The surface this nanobody covered on bacterial adenylyl-sulfate kinase was a patchwork of helices, loops and strands, with both hydrophobic and charged side chains. All structures and binding effects here were computed, and none was measured.

The target sequence: MNVKSTNISWHRALVDREMREKLLGQNGILIWFTGLSGSGKSTIASELEMRLYNMGRLTYLLDGDNVRHGLNSNLGFTKEDRIENIRRTAEVCKLFVDSGIITISTFISPFKDDRDKVRKLLGKDFVEVYVDCPLEVCESRDPKGIYKKARNGEIKDFTGVDSPYEVPDNPEIVVSTNLDTVQQCVNKILDFLSCKVQE

The starting nanobody: EVQLVESGGGLVQAGGSLGLSCSASGLISPDSAMGWYRQAPGKQREFVARISSLGVTLYADTVKGRFTISRDNAKNTVYLQMNSLKPEDTAVYYCSSLRGILKTYWGQGTLVTVSS

Folding the sequences together gives this model.
Amino acid sequence: MNVKSTNISWHRALVDREMREKLLGQNGILIWFTGLSGSGKSTIASELEMRLYNMGRLTYLLDGDNVRHGLNSNLGFTKEDRIENIRRTAEVCKLFVDSGIITISTFISPFKDDRDKVRKLLGKDFVEVYVDCPLEVCESRDPKGIYKKARNGEIKDFTGVDSPYEVPDNPEIVVSTNLDTVQQCVNKILDFLSCKVQE
Amino acid sequence: EVQLVESGGGLVQAGGSLGLSCSASGLISPDSAMGWYRQAPGKQREFVARISSLGVTLYADTVKGRFTISRDNAKNTVYLQMNSLKPEDTAVYYCSSLRGILKTYWGQGTLVTVSS
Repeated sequence: MNVKSTNISWHRALVDREMREKLLGQNGILIWFTGLSGSGKSTIASELEMRLYNMGRLTYLLDGDNVRHGLNSNLGFTKEDRIENIRRTAEVCKLFVDSGIITISTFISPFKDDRDKVRKLLGKDFVEVYVDCPLEVCESRDPKGIYKKARNGEIKDFTGVDSPYEVPDNPEIVVSTNLDTVQQCVNKILDFLSCKVQE
Repeated sequence: EVQLVESGGGLVQAGGSLGLSCSASGLISPDSAMGWYRQAPGKQREFVARISSLGVTLYADTVKGRFTISRDNAKNTVYLQMNSLKPEDTAVYYCSSLRGILKTYWGQGTLVTVSS
């Protein structure tokens, strides 16, 4: 909340969100995926992105690992750095949403406080998708081999192993990747978006 | 509330041309994007073209260069000019009007058949 810089003022631009959305013929929103590594977040998000693309919608997917190769390249995995990773990414998401882009984010984002700050920042533009998959199933899948590394001690403070994941209390959408197909999960998200009116 | 009525469908030979129109009635926002989708038998509905209220157009790769979308805001009408038609363009064509994120109003559809 505190701005470090002094002698700055807010500039109001002549082209606003409504004008950008009118130009694009679409409205922006943030679809924020949360869940364990190996839960299927990236798979669901990628399929959702492709489906929206095939509907002629402009989207952008912000992957938690990808942002660390550029935007967040100065951040490690300390608690402070994980908090800043979420905060910075959320501010970028807000700019994309303000541009009229359907923005998709795939971050483990294990702590309720961090997700609640994103929700507060985005307000009505925030759609939380909890990707529900039991730890045992995620670990058995282990698509990146990362649970094996965490169990061997090669990675510390790994979510689900030696660091907690706090299940969302009131997500807009829950998808269950151990019970439903990728397409069923994506259809549930699309159905929600089809009913949502954004003003 | 919003009603969309398509016209102009029919039978056409491959390589030929056909123009579709869609008249919107009821309370339609002048800011609504309008578009065309199509559905071939046994397939899912697919995007064809969209035009914003400011005239910005978007086309599916499969029709780009052959189809042209346009609109007349005064008449609340959107048009799809289809040239160089192929048998794979055979489908029911649906007019659409978008609201919000994915809320879509649909017309009843008009059949386009492209014969070999």

We numbered each chain sequentially, without an antibody scheme. Every mutation was in the binder, and each variant was compared with the parent sequence, the best design up to then.

## L98W

We began in CDR3, where L98 grazed target G25 and R57. The predicted effect of L98W was negative. Tryptophan hydrogen-bonded to the G25 backbone and leaned on R57, so added contacts did not guarantee a gain.

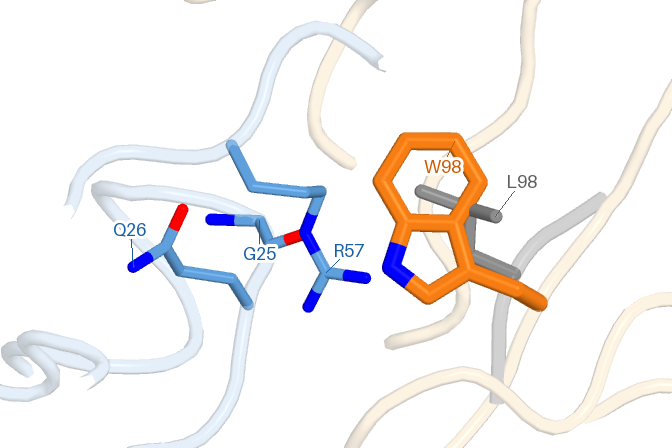
L98W near target G25, Q26 and R57, with the old side chain gray, the new one orange and target residues blue. These views use one predicted model apiece and draw its polar contacts as dashes; the text counts only contacts that most of the models share.

## D31V/G100P

In CDR1, D31 formed a salt bridge with target K22, close to the like-charged E18. In CDR3, G100 brushed target N27, R57 and Q198. The calculation strongly disfavored D31V/G100P and found no reliable pose. Losing the bridge or stiffening the loop could each have been responsible.

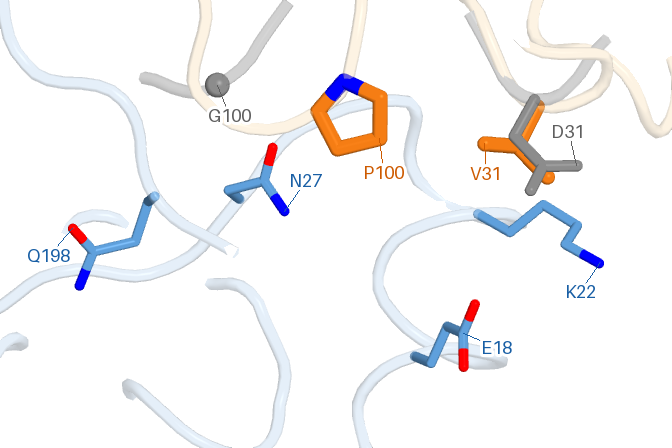
D31V/G100P laid onto the parent's pose, near target K22 and N27.

## L58T

L58, in CDR2, rested against target G56. L58T was expected to help and became the parent sequence. Threonine kept that contact, while framework Y37 lost its hydrogen bond to the target M55 backbone. Perhaps a smaller, polar side chain suited this loop, but the contacts did not explain the gain.

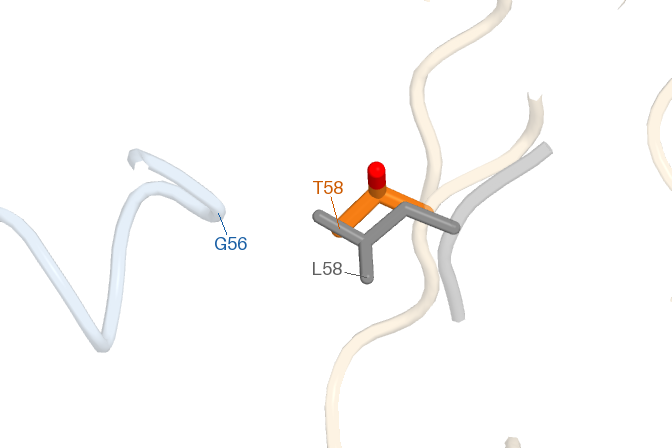
L58T beside target G56.

## L98W/I101Y

Here L98 lightly met target G25 and R57, while CDR3's I101 lay against target N27, I29 and L193 and bonded to R57 through its backbone. L98W/I101Y was far inferior by the score. Tryptophan leaned on R57. Tyrosine reached target K196 and Q198 and hydrogen-bonded to D125, but left L193, possibly a poor trade of hydrophobic for polar contact.

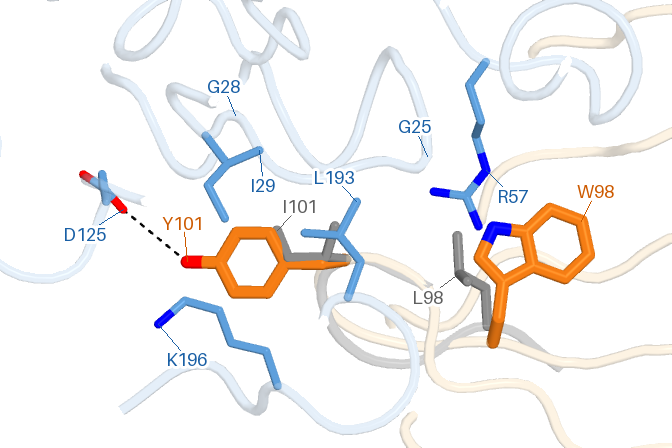
L98W/I101Y among target I29, R57, D125 and L193.

## L54V/L98W/I101V

This variant changed the same CDR3 positions along with CDR2's L54, which touched target K22 and L23. The predicted effect was strongly negative. V54 kept only L23, W98 met target G25 and R57, and V101 exchanged target N27 for I102. Tryptophan may have contributed, but the valines' share was unresolved.

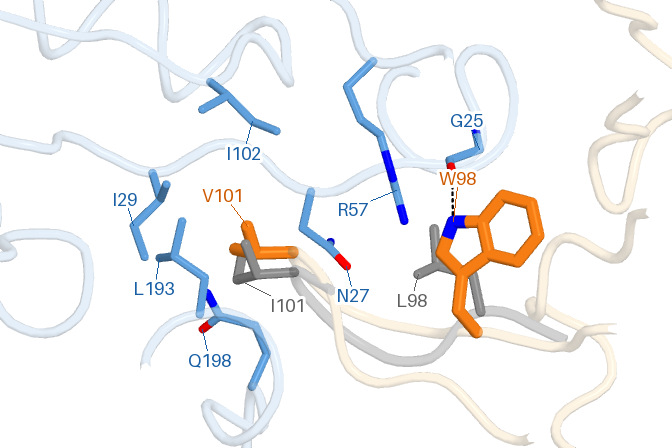
L98W and I101V near target I29, R57, I102 and L193.

## L102I

CDR3's L102 nestled among target L52, L190, L193 and S194. L102I was expected to hurt badly, and the model could no longer place the binder confidently. Isoleucine is just as hydrophobic but branches nearer the backbone, which suggested that shape mattered here.

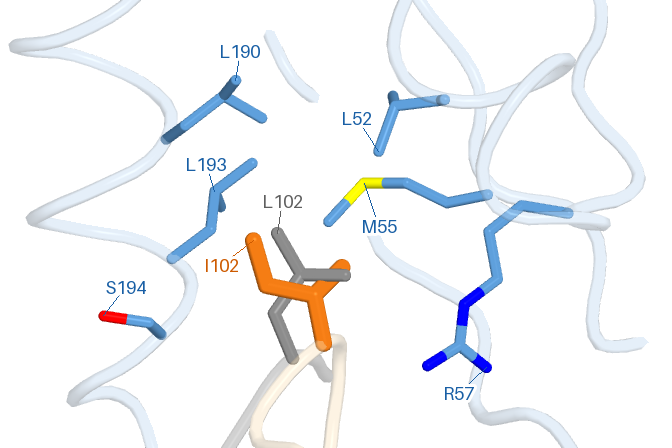
L102I among target L52, L190, L193 and S194.

## S52E/L54A

In CDR2, S52 hydrogen-bonded to the backbone of target L23, and L54 covered K22 and L23. S52E/L54A scored far below the parent sequence, with no dependable pose. Glutamate may have been too long, and it cannot normally donate a side-chain hydrogen bond.

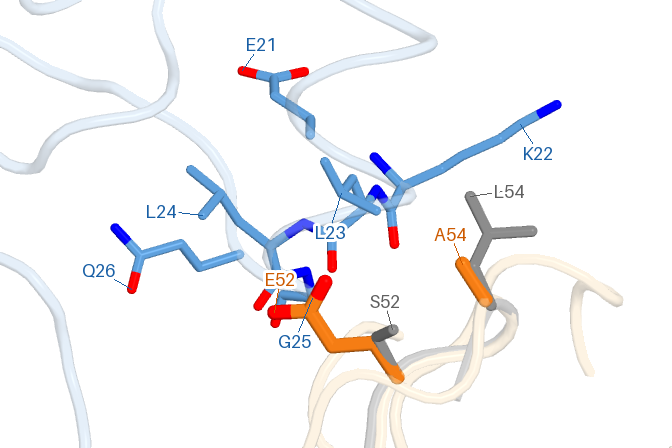
S52E/L54A laid onto the parent's pose, near target K22 and L23.

## S52I/V56I/G100D

Both S52 and its CDR2 neighbor V56 contacted target L23, while G100 skimmed target N27 and Q198. This combination was heavily disfavored by the calculation, and its placement was uncertain. Each mutation added bulk, and S52I removed a hydroxyl, but we could not single one out.

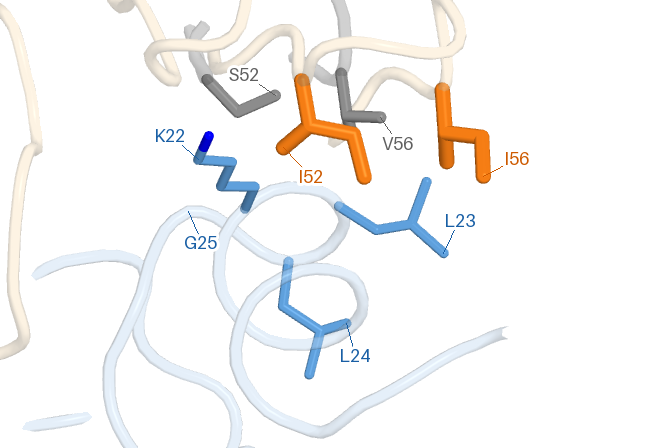
S52I and V56I beside target K22, L23 and L24.

## A33S/R50I/S53N

CDR1's A33 sat against target G25. In CDR2, R50 hydrogen-bonded to the backbone of target M55 and G56, despite the nearby positive R57, and S53 grazed target K22. The predicted effect was sharply negative, without a credible pose. Losing the arginine's bonds was one plausible cause.

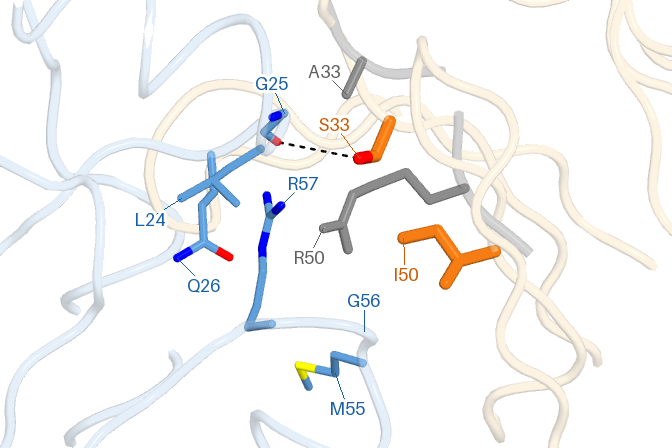
A33S and R50I near target G25, M55, G56 and R57.

## L54A/K103N

L54 lay on target K22 and L23, and CDR3's K103 just reached target L193 and S194. The calculation favored L54A/K103N, so it was carried forward. Alanine retained L23, and asparagine added a faint touch on target C195. Removing positive charge near target R57 may have helped, although neither mutation was tested alone.

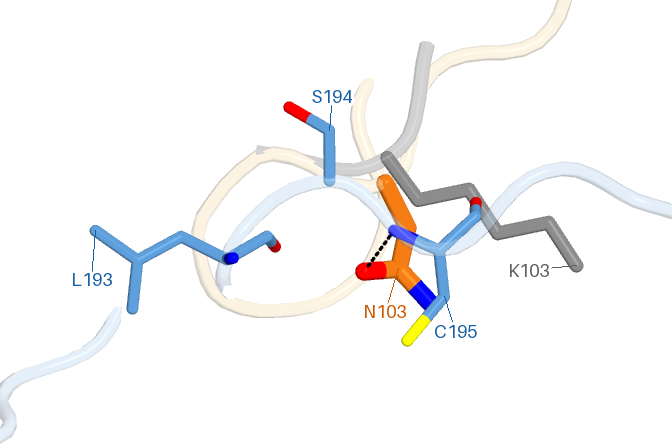
K103N near target L193, S194 and C195.

## V56I/N103F/T104F

V56 touched target L23, N103 brushed target L193 through C195, and CDR3's T104 had no lasting partner. This variant was expected to hurt greatly. No trustworthy pose emerged, and crowding from the larger side chains was only a guess.

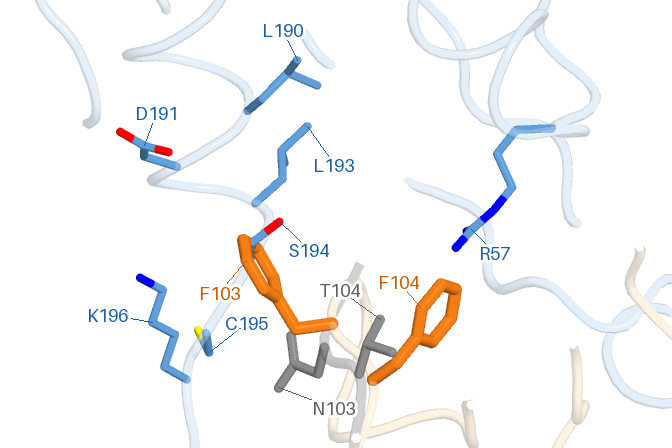
N103F and T104F laid onto the parent's pose, near target L193, S194 and C195.

## T57P/R99K/N103D

Neither CDR2's T57 nor CDR3's R99 held a steady contact in this parent, and N103 only skimmed target L193 through C195. T57P/R99K/N103D was superior by the score and became the parent sequence.

D103 formed a salt bridge with target R57, and the backbones of K99 and G100 hydrogen-bonded to target N27. P57 made no steady contact, and L102 lost target L52. Charge pairing was an attractive explanation, though the mutations shared the credit.

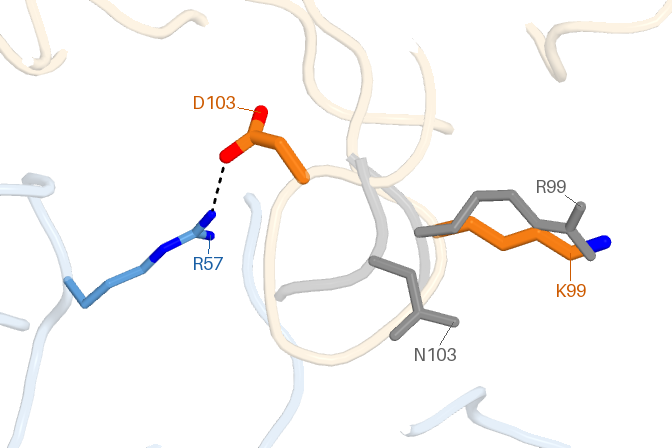
R99K and N103D with target R57, the old binder laid onto the new pose.

## R50E/G100F

R50 lay against target R57 and bonded to the M55 and G56 backbone, while G100 bonded to target N27. The predicted effect of R50E/G100F was strongly negative, and the pose was unreliable. Glutamate offered a charge complementary to R57 but could not donate arginine's hydrogen bonds. Phenylalanine might also have disrupted CDR3.

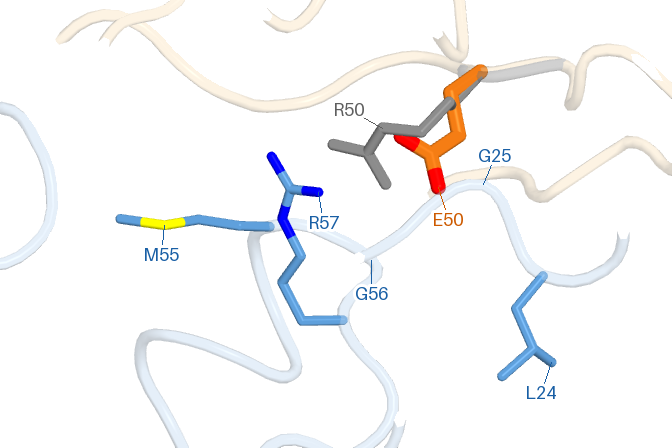
R50E laid onto the parent's pose, near target M55, G56 and R57.

## I28L/L98W

CDR1's I28 had no consistent target contact, and L98 now rested on target Q26. I28L/L98W was far inferior by the score. L28 still had no partner, while tryptophan traded Q26 for target R57. Every variant containing W98 had fallen short, suggesting that the ring fitted poorly.

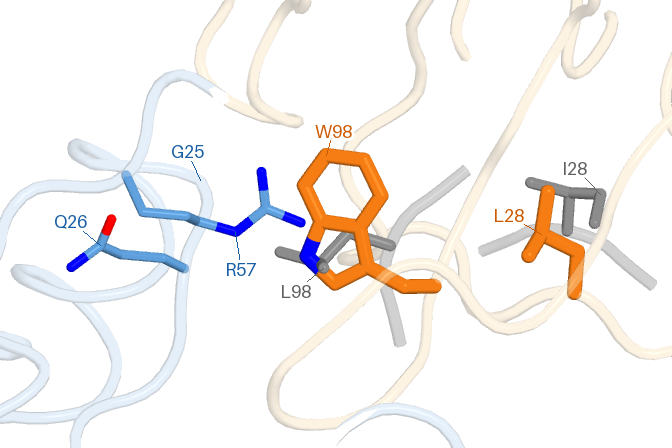
I28L/L98W with target G25, Q26 and R57.

## S52T/L98A

S52 bonded to the target L23 backbone, and L98 touched target Q26. The calculation disfavored S52T/L98A. Threonine lost the bond and only grazed target K22 through G25, A98 had no steady contact, and A54 left L23. Either threonine's extra methyl or the missing leucine could have been responsible.

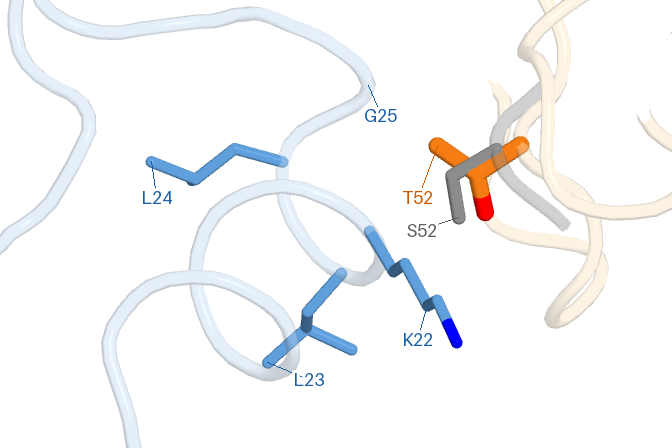
S52T beside target K22, L23, L24 and G25.

## S52Q

This variant changed only S52, the hydrogen-bond partner of target L23. S52Q was expected to hurt substantially. Glutamine kept the bond and pressed against L23, but binder F47, A54 and T58 lost target N54, L23 and G56, respectively. The longer side chain probably pushed its neighbors away.

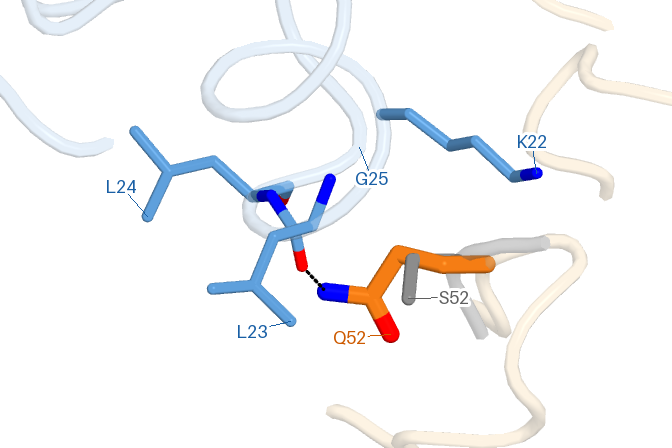
S52Q beside target K22, L23, L24 and G25.

## What this target wanted

The best design carried L54A/T57P/L58T/R99K/K103D. It was far superior to the start by the score, with a confidently predicted interface.

Its sequence: EVQLVESGGGLVQAGGSLGLSCSASGLISPDSAMGWYRQAPGKQREFVARISSAGVPTYADTVKGRFTISRDNAKNTVYLQMNSLKPEDTAVYYCSSLKGILDTYWGQGTLVTVSS

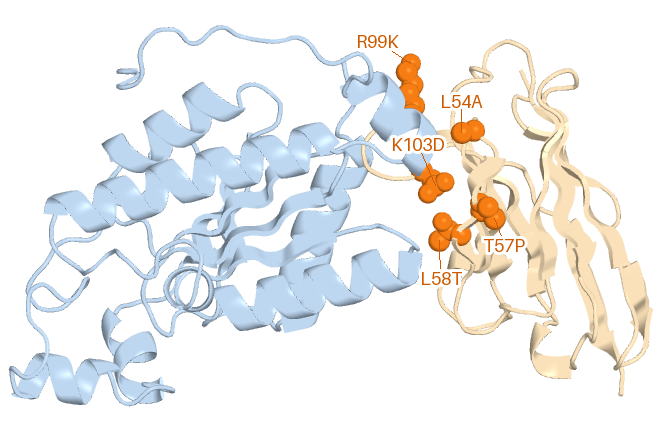
The final complex, with the target pale blue, the binder pale orange and side chains differing from the start as orange spheres.

The predictions favored aliphatic side chains in CDR3: leucine at 102 against target L190 and L193, isoleucine at 101 against target I29 and L193, and leucine at 98 on target Q26. Along the target's exposed backbone, they favored a small hydrogen-bond donor, S52, at L23 and a long one, R50, at M55 and G56.

In the preferred model, binder D31 and D103 paired with target K22 and R57, and the K99 and G100 backbones held target N27. Compact A33, A54 and T58 met target G25, L23 and G56, while framework F47 covered target N54 through G56. Several of these preferences rested only on combined mutations.

The calculations argued most directly against tryptophan at 98, isoleucine at 102 and enlarging S52. Replacing R50 or G100 was also disfavored, though only ever alongside other changes.